Side-chain recognition between an antibody Fv and a bacterial RidA family protein

The target, a bacterial RidA family protein, had this sequence: MKIFFFALSIAVGCSTPARAQSVTHIQTQSAGIATGVWVGAKGTPAVYGNTLSQAENAFTKIQTLLKEQGLGMGDIVMMRVYMAADPAMDNKLDFAGMNTAYAKFFGTPEQPNKPARSTVQVAALVAAGALLEVEVQAARSSPSVPTQ

The starting Fv had these heavy (HC) and light (LC) variable domains: VH: EVQLQESGPSLVKPSQTLSLTCSVTGDYNSDDFWSWIRKFPGNKLEYMGYIFFNDETDYHPSLKSRISITRDTSKNQYYLQLNSVTTEDTATYYCASMFDFVWGAGTTVTVSS VL: DIVLTQSPATLSVTPGDSVSLSCRASQSKEAPAHWYQQKSHESPRLLIKYTSIRASGIPSRFSGSGSGTDFTLSINSVETEDFGMYFCQQDYGNRTTFGGGTKLEIK

Structure prediction before any mutation:
């Protein structure tokens, strides 16, 4: 399963996939804010992986997108984590698995910043087999960046 | 930073119920496994169980028939109840945050006649 | 469930020695290990989280490594304040398991 990002494309006669849409909104220059939702599932349902692997995929996708905008994971100011129960964990949340992935990107000596984070359990995510989606807001924190 | 403090009796008689309270203060994220852990004489640690912020609980299999972990969110308190204690339940009891890796100071409970 | 076996049970060393403490999981669940130090009459102190990440304020002589079922805590040039108990921890399926501990003592 791929991350759902909309592309700002003008291809007339191309329809966007119905209901499979995610939005990344990044204002560059000065006090831009990047926001979006990243699904952790990757590939087909048979290879989506567990909560840990889906969380790693989600955080990796976020990191890549932020890097394209000149931002890092330390620029994230708000994170919302939406988790479904993991069938491999007796239908309980695998919160420890999510935090194992999280710890690779946050609270390390190389990236010590931890954003404000809300974690919620949901009954299911839109894509069957998806166990985790992550929403972030990131802001440029350079002191020399012009403001509005 | 999160701070945890255990409170309760230091002496309990066999066959009675051990009841302990964990008081949580400071800056913390409530989406955690609020846990009870005990250390036996001889320095062995046993994870007793947790309560999660959605009230999900899980307990060590050897304790499942006689343990209960509950909470009162209005007081930021977490409770351990261990029924039908024996002298083998003599231990130092800790509450802990598994996300922040912070432990309370511990409270020593002796089970003796 | 996972059983964590720490070895050796006791390790006697002279200050200045470098040592490695072992923690072996009975099966691999792709779960990391965490390491604590506990001195007499104190609560456990986190040294290493998620296998290799030093906790805030922990001296660089402490390091962690491992994967699968085998995890190691290394102490370069042991100092006198390092003597005490060392525990490993692993979390899987929201269940936590501790190793039996290694006592580090002065030779």
């Amino acid at each position: 399963m791929k991350i759902f990002f909309f592309a700002l494309s003008i291809a007339v006669g191309c329809s966007t996939p119905a209901r499979a849409q995610s939005v990344t909104h990044i204002q560059t220059q000065s006090a831009g804010i990047a926001t979006g939702v990243w699904v952790g599932a990757k590939g087909t349902p048979a290879v989506y992986g567990n909560t840990l692997s889906q969380a790693e995929n989600a955080f990796t996708k976020i990191q890549t997108l932020l890097k394209e905008q000149g931002l890092g994971m330390g620029d994230i100011v708000m994170m919302r984590v939406y988790m479904a129960a993991d069938p491999a964990m007796d239908n309980k949340l695998d919160f420890a698995g999510m935090n194992t992935a999280y710890a690779k990107f946050f609270g390390t000596p190389e990236q010590p910043n931890k954003p404000a984070r809300s974690t919620v359990q949901v009954a299911a995510l839109v894509a069957a087999g998806a166990l985790l989606e992550v929403e972030v807001q990131a802001a440029r924190s350079s002191p020399s960046v012009p403001t509005q | 930073e999160v701070q945890l403090q255990e409170s309760g009796p230091s002496l309990v008689k066999p066959s009675q119920t051990l009841s302990l309270t964990c008081s949580v203060t400071g800056d913390y994220n409530s989406d955690d496994f609020w846990s009870w852990i005990r250390k036996f004489p001889g320095n062995k640690l046993e994870y007793m169980g947790y309560i999660f912020f959605n009230d999900e609980t899980d307990y060590h299999p050897s304790l499942k028939s006689r343990i209960s972990i509950t909470r009162d969110t209005s007081k930021n308190q977490y409770y351990l109840q261990l029924n039908s204690v024996t002298t083998e339940d003599t231990a130092t009891y800790y509450c802990a945050s598994m996300f922040d890796f912070v432990w309370g100071a511990g409270t020593t409970v002796t089970v003796s006649s | 469930d996972i059983v964590l076996t720490q070895s050796p049970a006791t390790l006697s060393v002279t200050p200045g020695d470098s040592v490695s403490l072992s923690c072996r999981a009975s099966q691999s669940k792709e779960a990391p290990a965490h390491w604590y130090q506990q001195k007499s009459h104190e609560s456990p102190r986190l040294l290493i989280k998620y296998t290799s990440i030093r906790a805030s304020g922990i001296p660089s002589r402490f390091s962690g490594s491992g994967s699968g079922t085998d995890f190691t805590l290394s102490i370069n040039s042991v100092e006198t304040e390092d003597f005490g108990m060392y525990f490993c921890q692993q979390d899987y399926g929201n269940r936590t398991t501790f190793g039996g501990g290694t006592k580090l003592e002065i030779k």

The site comprised a helical face from Phe95 to Ala103, a strand from Ala116 to Gln121, and loops bearing Met89, Lys92, Leu93 and Lys114. Numbering is sequential along each chain; antibody residues are marked HC or LC, and unmarked residues are the target's. All structures and effects on binding came from computational prediction, not laboratory measurement.

The first variant combined HC N29Q with LC Y50F/N94R. HC Asn29 had grazed Arg117, LC Tyr50 had rested on Asn99, Thr100 and Ala103, and LC Asn94 had hydrogen-bonded to the Leu93 and Phe95 backbone. For this binder, the substitutions were predicted to hinder binding. No reliable pose emerged; arginine may have been too long for those backbone bonds.

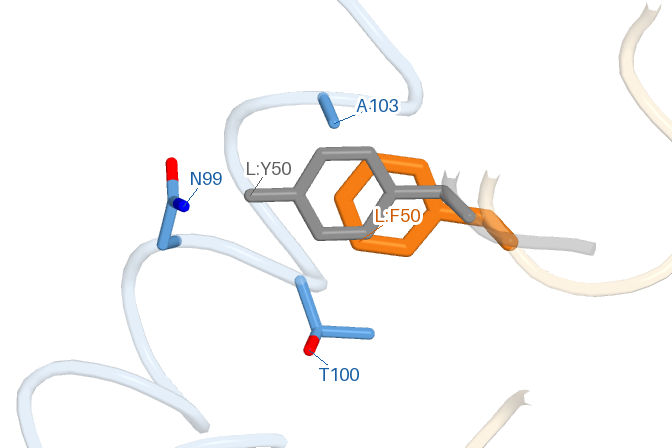
LC Y50F beside Asn99, Thr100 and Ala103, with the old side chain gray, the new one orange and target residues blue. Dashes in these pictures mark polar contacts in a single prediction; the description keeps to bonds found in a majority of the models.

HC D31H/F99L altered two loops. HC Asp31 had formed a salt bridge with Arg117, hydrogen-bonded to Thr119 and touched Phe95, while HC Phe99 had lain against Asn99 and Arg117. The prediction classed this variant as affinity-reducing. Its placement was uncertain, plausibly because histidine lacked the charge to pair with Arg117.

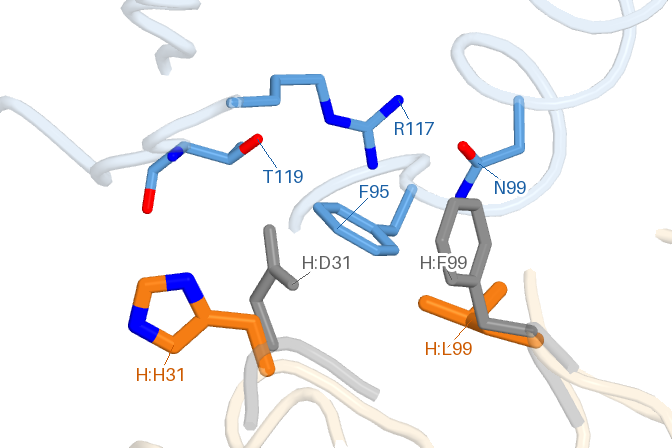
HC D31H/F99L with Phe95, Asn99, Arg117 and Thr119.

HC D31M/E56W/D58E replaced the same aspartate, together with HC Glu56, which had paired with Lys92, and HC Asp58, which had brushed it. The modelled result was a loss for binding. No dependable pose was found, and the removal of acids facing Arg117 and Lys92 offered a likely explanation.

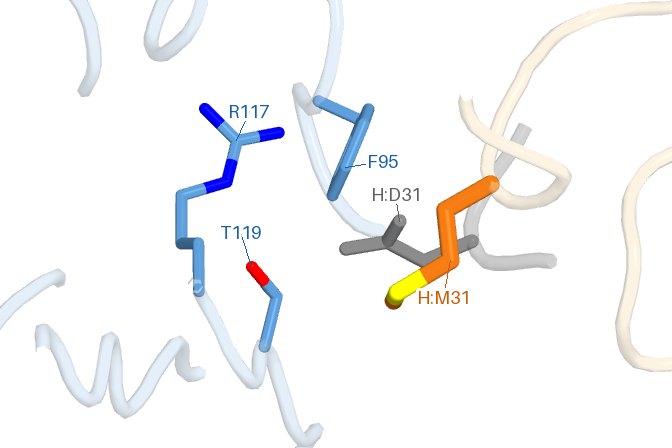
HC D31M with Phe95, Arg117 and Thr119.

HC F53Y/D58N with LC Y50H/I53L changed the tyrosine on the helix and three marginal contacts: HC Phe53 with Thr119, HC Asp58 with Lys92, and LC Ile53 with Ala103, Thr108 and Pro109. Predicted affinity declined. The pose was unresolved, although histidine might have covered the helix less fully.

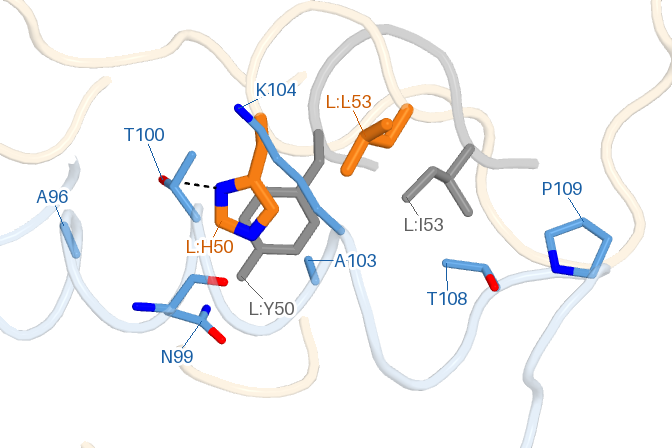
LC Y50H/I53L near Asn99, Thr100, Ala103, Thr108 and Pro109.

HC N29P/D58E with LC Y50D/G93L again replaced that tyrosine, along with residues lightly touching Arg117, Lys92 and, for LC Gly93, Met89. These substitutions were expected to hinder binding. No convincing complex formed; a small acid was probably a poor cover for the uncharged helical patch.

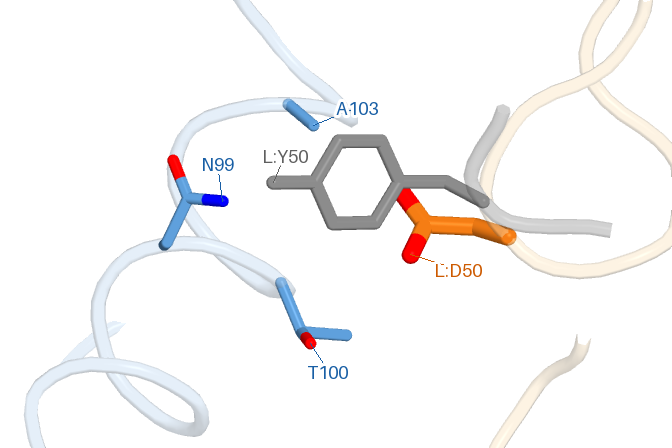
LC Y50D with Asn99, Thr100 and Ala103.

In HC D32T/F52L/F53N, the central residue was HC Phe52, which had packed against Leu93 and Phe95; HC Asp32 had only skimmed Phe95, and HC Phe53 Thr119. The computed classification was affinity-enhancing, and this variant became the parent sequence. None of the new residues held a steady target contact, so the contacts did not explain the gain.

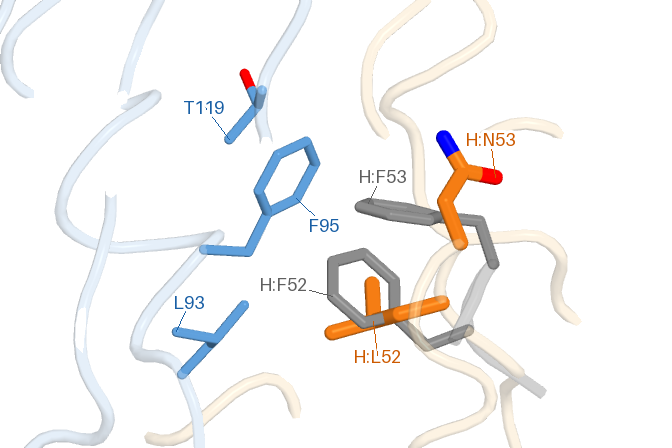
HC F52L/F53N with Leu93, Phe95 and Thr119.

HC N53F with LC G93K restored a ring where asparagine had made no lasting contact, and replaced the glycine at the edge of Met89. The pair was a predicted gain for binding and was carried forward. HC Phe53 now nestled among Leu93, Phe95, Thr119 and Val120, HC Leu52 reached Leu93, and LC Lys93 took over from LC Tyr92 against Met89. HC Phe99 shifted from Arg117 toward Phe95 and Ala96. The smaller neighbor at HC 52 may have let the restored ring settle into the hydrophobic patch.

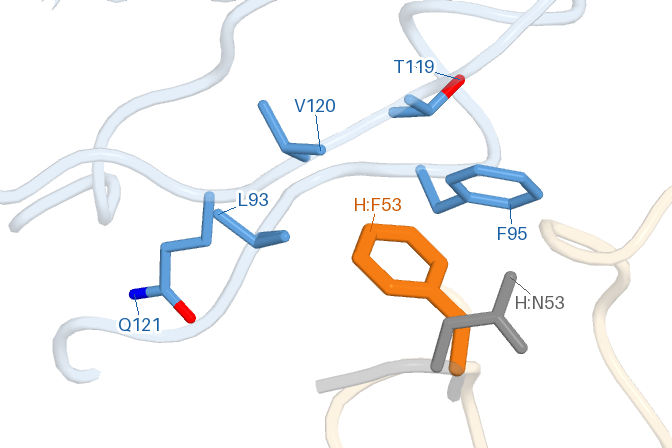
HC N53F with Leu93, Phe95, Thr119, Val120 and Gln121.

HC F99W with LC Y50F/D91E came next. HC Phe99 had contacted Phe95, Ala96 and Asn99, LC Tyr50 had covered Thr100 and Ala103, and LC Asp91 had grazed Ala96. Computed affinity fell. Tryptophan lost Ala96, whereas LC Phe50 kept its predecessor's contacts and added Asn99, and LC Glu91 remained peripheral. The larger ring or the missing hydroxyl could have been responsible.

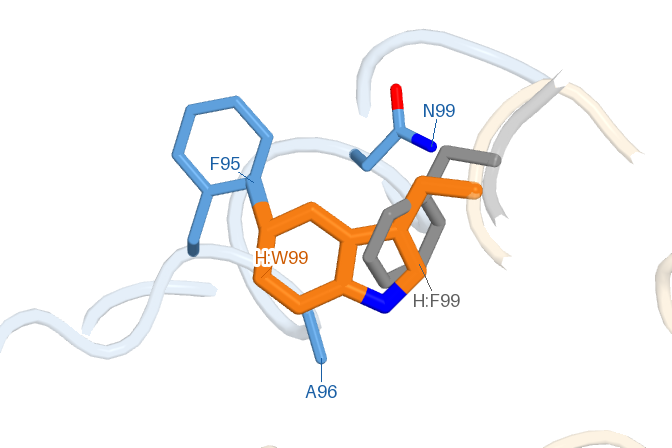
HC F99W with Phe95, Ala96 and Asn99.

HC T32D/F33Y/F99N with LC D91E revisited HC Phe99 and LC Asp91. HC Thr32 had lacked a stable contact, and HC Phe33 had leaned on Phe95. The substitutions were predicted to help binding and entered the parent sequence. HC Asn99 hydrogen-bonded to the target's Asn99, HC Tyr33 kept Phe95, and LC Tyr50 regained Asn99; both new acids made only glancing contact. Pairing amide with amide may have suited this spot, although no substitution was tested alone.

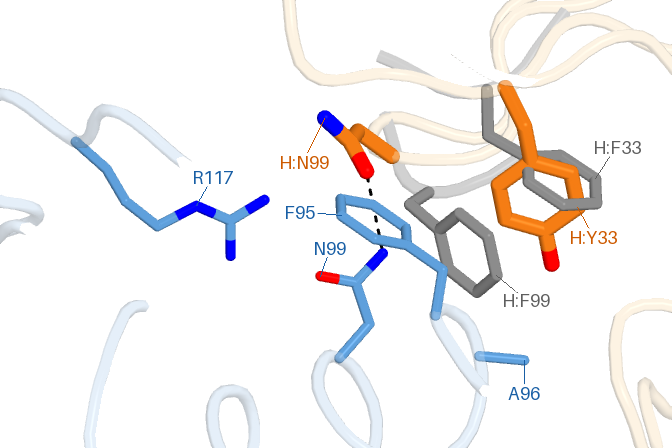
HC F33Y/F99N with Phe95, Ala96, Asn99 and Arg117.

HC Y33H/D58Y exchanged the ring on Phe95 and the acid bordering Lys92. This variant was classed as affinity-reducing in the model. Histidine still met Phe95 and LC Glu91 moved against Ala96, but HC Tyr58 found no steady partner. HC Asp31 lost its bond to the Thr119 backbone and LC Tyr50 left Asn99, suggesting that the disturbance spread.

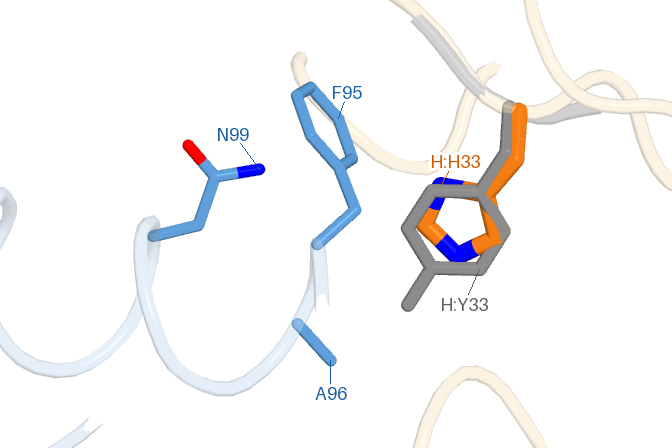
HC Y33H with Phe95, Ala96 and Asn99.

HC N29L/F53L/T57P with LC I53T altered the ring in the hydrophobic patch, a backbone hydrogen bond from HC Thr57 to Lys92, and light contacts with Arg117 and the region from Ala103 to Pro109. The prediction was a large loss for binding, with no trustworthy pose. Leucine may have underfilled the patch, and proline may have distorted the backbone facing Lys92.

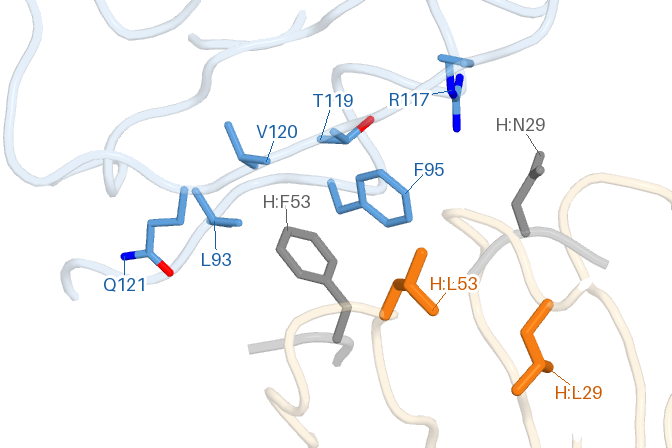
HC N29L/F53L with Leu93, Phe95, Arg117, Thr119 and Val120.

HC D31N/T57I/N99F with LC Y50R replaced the partners of Arg117, Lys92, Asn99 and the Thr100–Ala103 patch. Modelled affinity declined sharply. HC Asn31 kept a bond to the Thr119 backbone but lost the salt bridge, and HC Ile57 scarcely reached Lys92. HC Phe99 traded the hydrogen bond for packing on Asn99 and Tyr102, LC Arg50 retained only Ala103, and LC Pro32 left Thr100. The combined loss of polar pairing and helix coverage probably accounted for the drop.

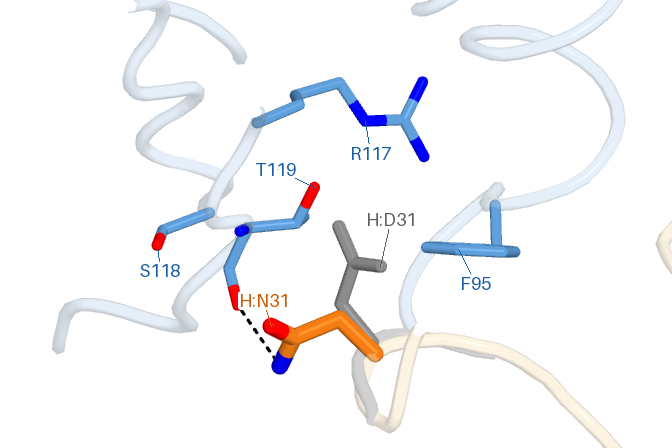
HC D31N with Phe95, Arg117, Ser118 and Thr119.

LC K49R/Y50K/I53L changed a lysine near the like-charged Lys114, the tyrosine on the helix and the isoleucine skirting Pro109. The set was predicted to hinder binding severely. LC Arg49 gained a hydrogen bond to the Gly107 backbone, but LC Lys50 only brushed Thr100 and Ala103, LC Leu53 grazed just Pro109, and LC Asn94 stopped packing against Phe95. A flexible cation apparently could not replace the broad ring.

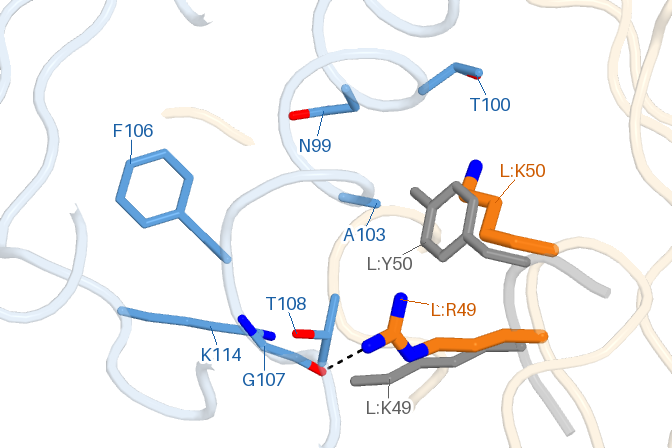
LC K49R/Y50K near Asn99, Thr100, Ala103, Gly107 and Lys114.

HC Y28S/N29R/F101L with LC K93G replaced two aromatics lacking steady contacts, the asparagine grazing Arg117, and a lysine that had packed on Met89 and bonded to the Ala88 backbone. The predicted classification was affinity-enhancing, and the substitutions were kept. HC Arg29 hydrogen-bonded to the Pro115 backbone and lay against Arg117 despite their like charges. HC Asp31 added a backbone bond with Arg117, and LC Tyr92 returned to Met89 as the glycine largely withdrew. HC Ser28 and HC Leu101 had no steady partners. The added hydrogen bonds may have outweighed the repulsion.

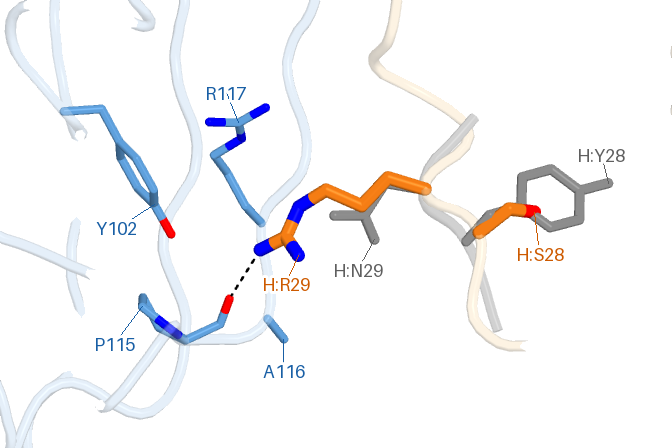
HC Y28S/N29R with Tyr102, Pro115, Ala116 and Arg117.

This variant was the best overall, with a confidently modelled interface and predicted binding far better than at the start. It retained HC Y28S/N29R/F33Y/F52L/F99N/F101L and LC D91E: VH: EVQLQESGPSLVKPSQTLSLTCSVTGDSRSDDYWSWIRKFPGNKLEYMGYILFNDETDYHPSLKSRISITRDTSKNQYYLQLNSVTTEDTATYYCASMNDLVWGAGTTVTVSS VL: DIVLTQSPATLSVTPGDSVSLSCRASQSKEAPAHWYQQKSHESPRLLIKYTSIRASGIPSRFSGSGSGTDFTLSINSVETEDFGMYFCQQEYGNRTTFGGGTKLEIK

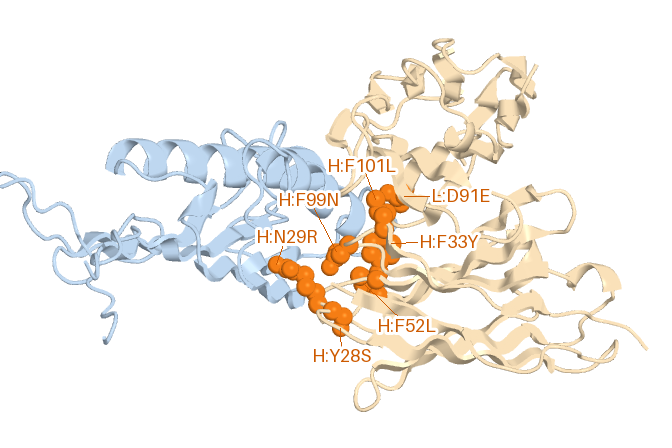
The final complex, with the target pale blue, the binder pale orange and side chains differing from the start as orange spheres.

The predictions favored hydrophobic cover for Leu93 and Phe95, supplied by an aromatic at HC 33, leucine at HC 52 and phenylalanine at HC 53, and tyrosine at LC 50 across the helix. Around this core they favored aspartate at HC 31 for Arg117 and Thr119, arginine at HC 29 for the Pro115 backbone, and asparagines at HC 99, HC 54 and LC 94 for Asn99, Gln121 and the backbone around Phe95. HC Glu56 and HC Asp100 met Lys92 and Lys114, and LC Tyr92 covered Met89. Because substitutions were always grouped, these preferences remained inferences. The clearest changes to avoid were removing the acid at HC 31 and replacing LC Tyr50, particularly with a charged residue; every variant that did either was predicted to bind less well.